The binder covers a patch on a eukaryotic peptidyl-prolyl cis-trans isomerase where side chains from strands and a helix form a largely nonpolar surface, bordered by loops rich in charged residues. The binder is a helical miniprotein of 87 residues. All structures and outcomes here are computed predictions, and none has been checked by experiment.

Target sequence: MSKKGGAKKPAAGGGGDEKLKPASQVKCRHILCEKQSKILEAKTRIDNGEDFATVAREMSEDKARQGGDLGWFPRGRMVGDFEKVAFSLKKGEMSAPVKTAHGYHLIKCEDRK

Starting binder: GVSERERRAFERHIERRLRKFRRRKRRAQSAFDAYLTFRRFVRKIVEYAGLPSEDFEDVPEEVGNDPELLRRYIRYIKRRFYESYNQ

Folding the sequences together gives this model.
Amino acid sequence: MSKKGGAKKPAAGGGGDEKLKPASQVKCRHILCEKQSKILEAKTRIDNGEDFATVAREMSEDKARQGGDLGWFPRGRMVGDFEKVAFSLKKGEMSAPVKTAHGYHLIKCEDRK
Amino acid sequence: GVSERERRAFERHIERRLRKFRRRKRRAQSAFDAYLTFRRFVRKIVEYAGLPSEDFEDVPEEVGNDPELLRRYIRYIKRRFYESYNQ
């Protein structure tokens, strides 16, 4: 008697995640804090379910009133680790803290194209 | 009103922040780095003056890149500081 034949199919489509498609622009929000302890507190609040833009309004040292909104930007606008991380995020994904000369950032990708 | 001592202290603070701003902007690696450097400069002097920071978030980026626009903007911040004591 055969097993549960259902074990069969899943692998047909390839078993991995889809690769992140290259993007020429991303739309992101960020939270910027000079102090590491402050950015980690912001991350904890977001990890616990608070909305990114709301936490940005309360805690970010840049674009707070706009919920951290940076809009759309192409490669070359930000360079360095910020840009590398921003373009590595899937839509809806938030980064770990990113250190720059300006402090610590959390970056959330709202869209990419 | 604002005392002469307070006025001089603020102006010295602005001068120190301008030197840091110019140095850091020369080292900026991107337009975004330059923008954040300018935003930090504005934030620090606005905080020193006790002014509401939200009133200074919408400054056009070109202000930080043009010496004449920057001087006018600094003069505006100084005026806001002096006027904050007229209430």

Each candidate makes one replacement in the template, the best binder so far, and is compared with it.

The first candidate, R40L, replaces an arginine in the binder's second helix that forms a salt bridge with target E34. The calculation is indifferent, and the template stays. Leucine lies against target L32 and H102, while binder R43 meets target E61, so new packing may offset the lost charge pair.

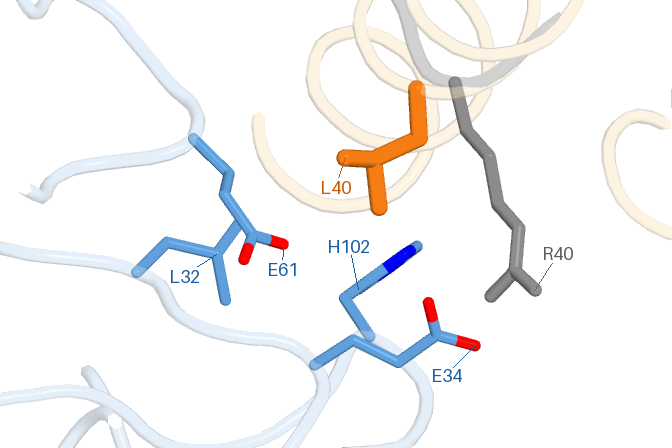
R40L with target L32, E34, E61 and H102; in the close-ups the old side chain is gray, the new one orange and target residues blue. Dashes in these pictures mark polar contacts in a single prediction; the discussion ignores those that don't recur across predictions.

In the same helix, D33L changes an aspartate that only grazes target H102. This is disfavored by the calculation. The binder can no longer be placed reliably, which so light a contact does not readily explain.

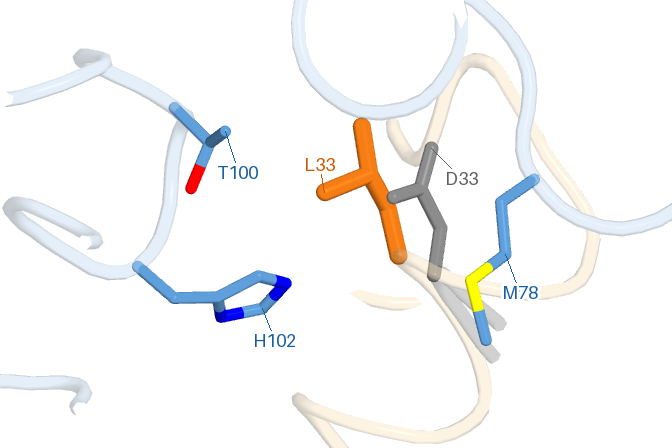
D33L with target M78, T100 and H102.

E61D shortens a glutamate in the binder's third helix that brushes target R77. The calculation finds little difference. Aspartate makes no lasting contact, and binder D58 loses its salt bridge with target R65, apparently at little cost.

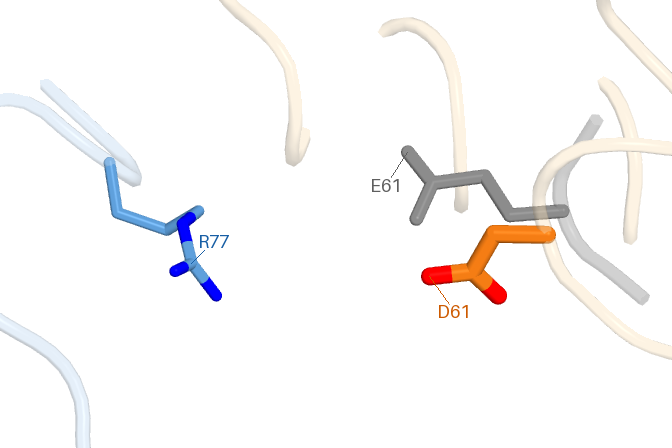
E61D with target R77.

E61Q instead removes the charge from that glutamate beside target R77. Again the calculation has no real preference, so the template keeps E61. Glutamine also makes no persistent contact, suggesting that this position contributes little.

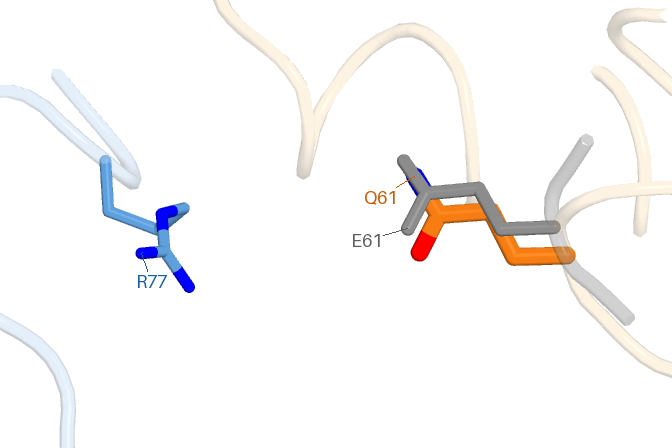
E61Q with target R77.

F32E puts an acid in place of a second-helix phenylalanine that nestles against target L70, M78 and F82 and shares a backbone hydrogen bond with target R77. The calculation strongly disfavors it. No dependable binding arrangement emerges, probably because glutamate lacks the ring's broad nonpolar surface and must shed water to enter a greasy pocket.

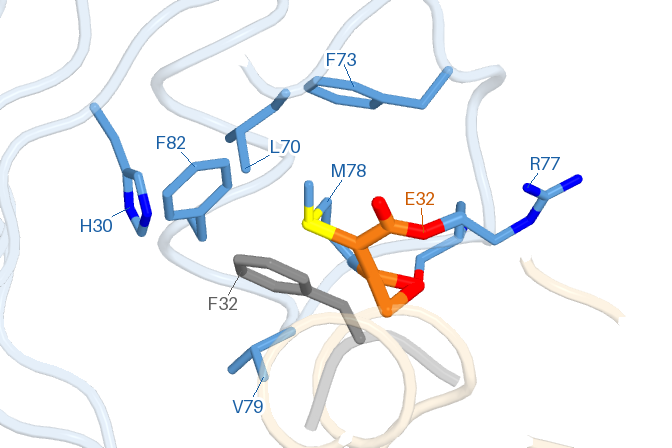
F32E with target H30, L70, F73, R77, M78, V79 and F82.

One turn along, Y35R replaces a tyrosine resting against target K63. The calculation favors this candidate, and it becomes the template. Arginine forms a salt bridge with target D62, which likely outweighs its closeness to the positive K63. Other contacts appear too: binder F32 reaches target H30, binder L36 meets target L32, and binder R43 pairs with target E61.

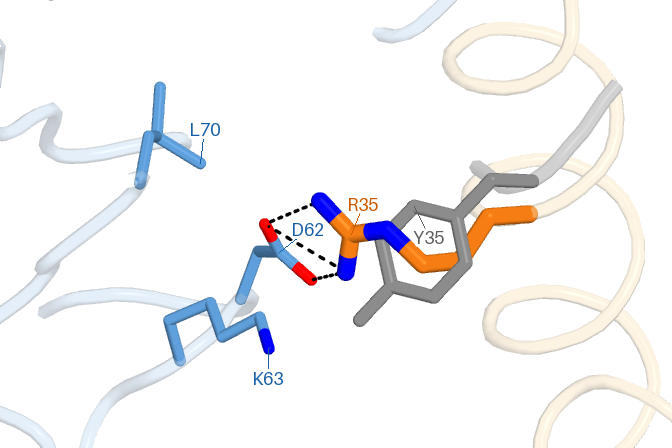
Y35R with target D62, K63 and L70.

F32Y adds a hydroxyl to the ring that now touches target H30, L70, M78, F82 and H105. The replacement is disfavored. Tyrosine lies against target R77 and M78, with a backbone hydrogen bond to R77, but leaves the other pocket residues. Binder R35 and R43 lose their salt bridges to target D62 and E61. The pocket seems to accommodate the polar group poorly.

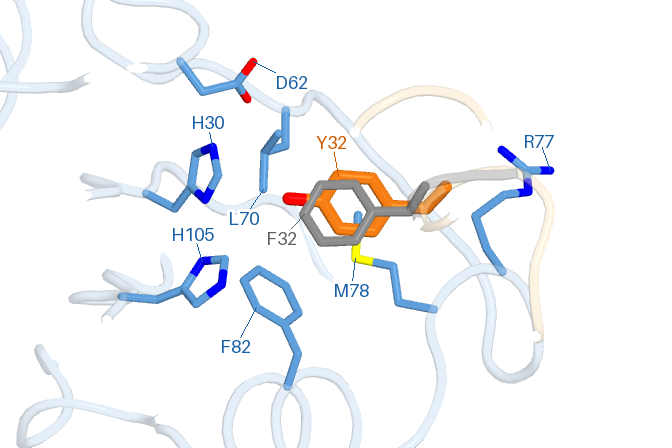
F32Y with target H30, D62, L70, R77, M78, F82 and H105.

L36A trims a second-helix leucine that contacts target L32, D62 and H102. It is heavily disfavored by the calculation. The binder's placement becomes uncertain, presumably because a methyl group cannot fill the space leucine occupies.

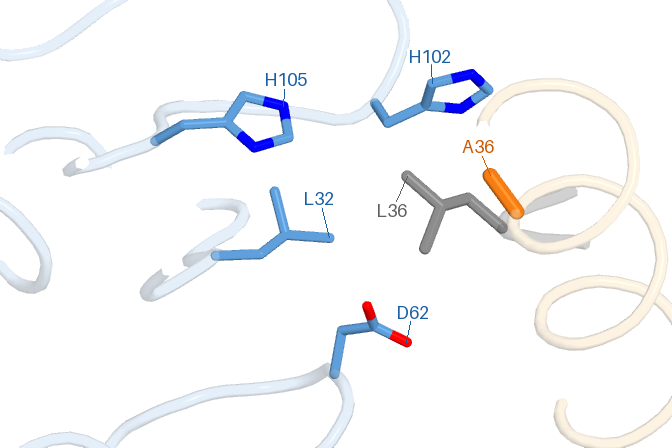
L36A with target L32, D62, H102 and H105.

In the loop before that helix, S30W replaces a serine that sits against target M78 and hydrogen-bonds to its backbone. The calculation disfavors this by a wide margin and settles on no credible complex. Tryptophan is probably too bulky for such a close approach, and it lacks the hydroxyl that serine offers the backbone.

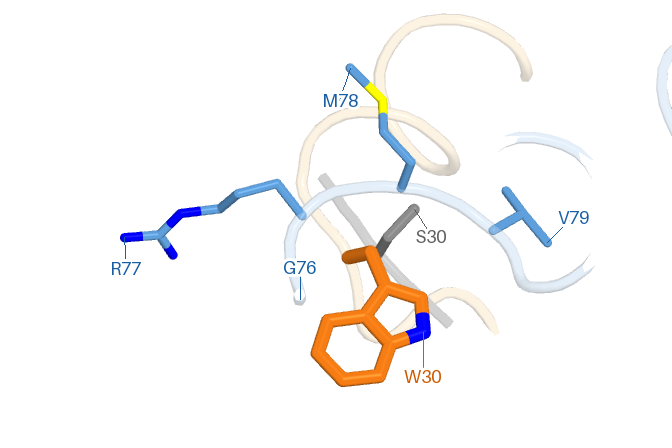
S30W with target G76, R77, M78 and V79.

D58W changes a loop aspartate that forms a salt bridge with target R65. This candidate is disfavored. Tryptophan leans on target Q66, while binder R35 loses target D62 and binder F32 loses target H30. Since the R65 bridge vanished harmlessly with E61D, these wider disturbances may matter more than the bridge itself.

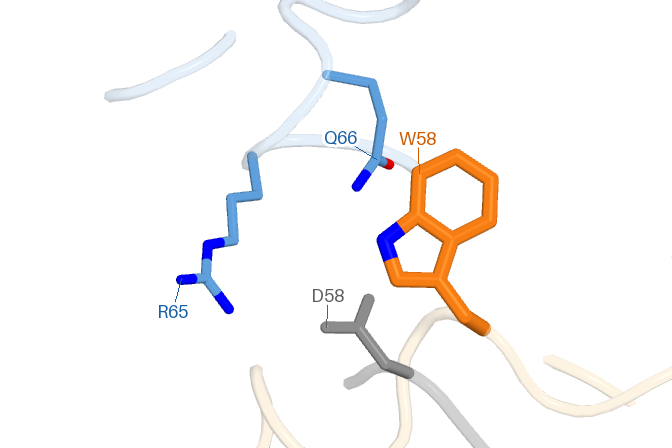
D58W with target R65 and Q66.

L36S puts a small polar residue in place of the leucine against target L32, D62 and H102. The calculation comes out strongly against it, leaving the binder without a well-defined position. Serine and alanine differ in polarity but fare alike, which points to the loss of nonpolar bulk as the shared cause.

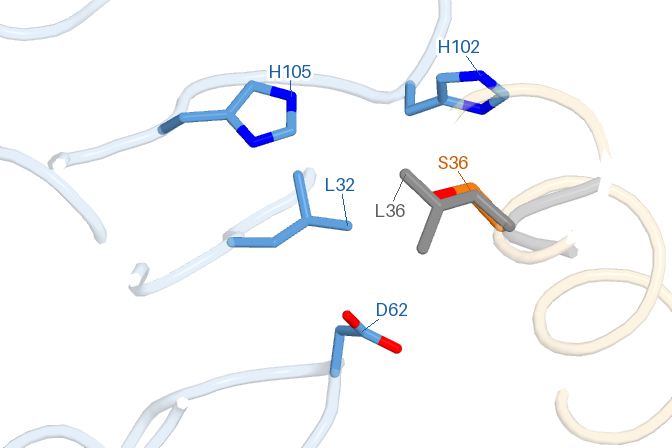
L36S laid onto the template's pose, with target L32, D62, H102 and H105.

In the binder's fourth helix, S84L replaces a serine with no consistent target contact. It is favored by the calculation and joins Y35R in the template. Leucine makes no regular contact either, though binder R43 now rests against target E61. The contacts do not clearly explain the gain; leucine's greater tendency to form helix might steady the binder.

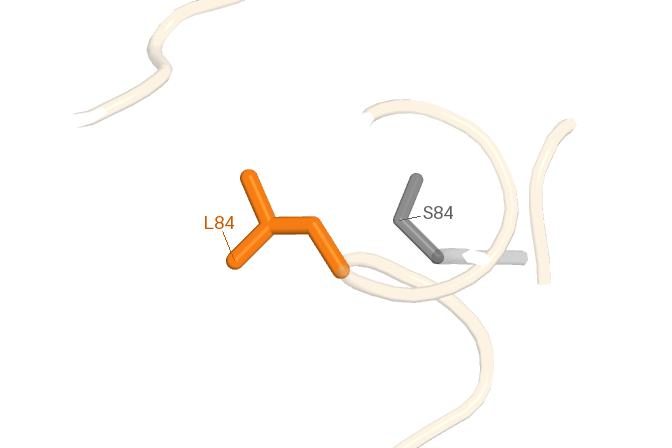
S84L, with no target residue close enough to be drawn.

Back in the second helix, R39V replaces an arginine that just skims target D62. The calculation favors the change, so the template now carries Y35R, S84L and R39V. Valine only lightly touches target E61 and D62, and binder F32 loses its contact with target H30. These contacts leave the gain unexplained, though removing a charge between binder R35 and R43 may ease repulsion along the helix.

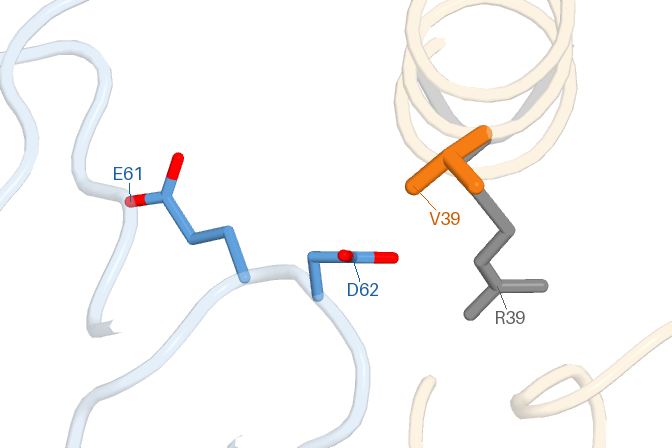
R39V with target E61 and D62.

R35E reverses the charge of the arginine that pairs with target D62 and lies near target K63. This replacement is sharply disfavored. The binder shifts on the target, with glutamate hydrogen-bonding to target H102 and binder F32 regaining target H30. Together with Y35R, this suggests that the negative D62 governs the position, attracting arginine and repelling glutamate.

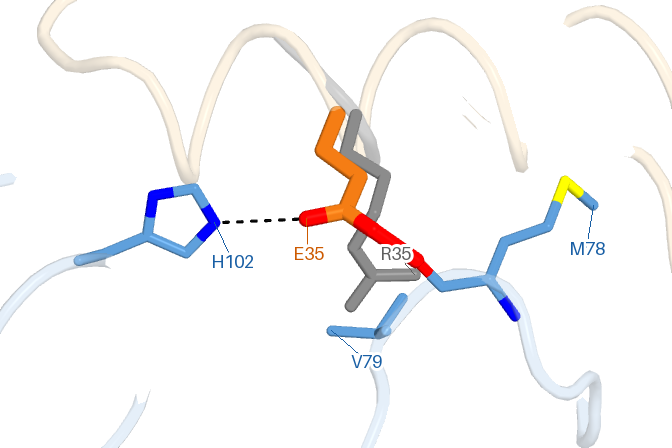
R35E with target M78, V79 and H102, the old binder laid onto the new pose.

N86Q lengthens a fourth-helix asparagine that has no sustained contact with the target. The calculation rates it about level with the template, which is kept. Glutamine likewise stays clear of the target, as might be expected of a mild change away from the interface.

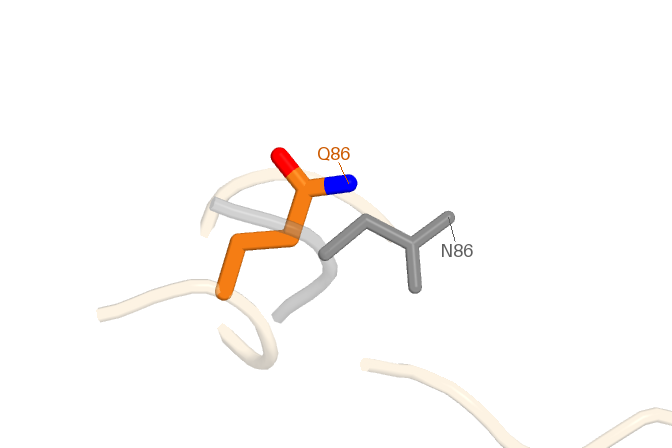
N86Q, with no target residue close enough to be drawn.

F32Y is now made on the updated template, where the phenylalanine touches target L70, M78 and F82. This time it is strongly disfavored by the calculation. Tyrosine hydrogen-bonds to target H30 and keeps M78 and F82, but loses L70. Even with a polar partner available, the hydroxyl appears not to make up for the disturbed nonpolar fit.

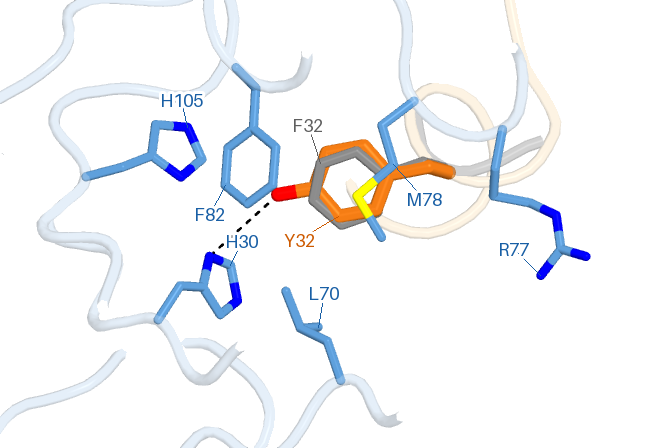
F32Y with target H30, L70, R77, M78, F82 and H105.

The best design overall carries Y35R, R39V and S84L. The calculation favors it greatly over the starting binder and predicts its interface with confidence.

Final binder: GVSERERRAFERHIERRLRKFRRRKRRAQSAFDARLTFVRFVRKIVEYAGLPSEDFEDVPEEVGNDPELLRRYIRYIKRRFYELYNQ

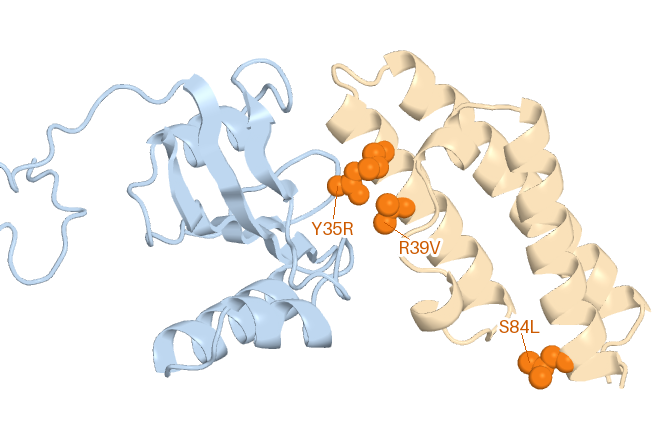
The whole final complex, with the target pale blue, the binder pale orange and side chains that differ from the start as orange spheres.

For this target, the predictions favor a nonpolar core presented by the binder's second helix: phenylalanine at 32 against target L70, M78 and F82, and leucine at 36 against target L32, D62 and H102. Beside that core they favor a small hydrogen-bonding serine at 30 for the backbone of target M78, arginine at 35 for target D62, and aspartate over leucine at 33, where the final model shows a hydrogen bond to target H102.

Around the rim, the modelled charges are largely complementary. Binder R40, R43 and K44 pair with target E34, and R43 also with target E61, although position 40 tolerates leucine. Binder E54, E57 and D58 meet the target loop bearing R65 and Q66. Valine at 39 and leucine at 84 are favored for reasons the contacts leave open, while 61 and 86 accept the conservative replacements tried. The predictions argue against a charge or hydroxyl at 32, a small side chain at 36, an acid at 35, and a residue as bulky as tryptophan at 30 or 58.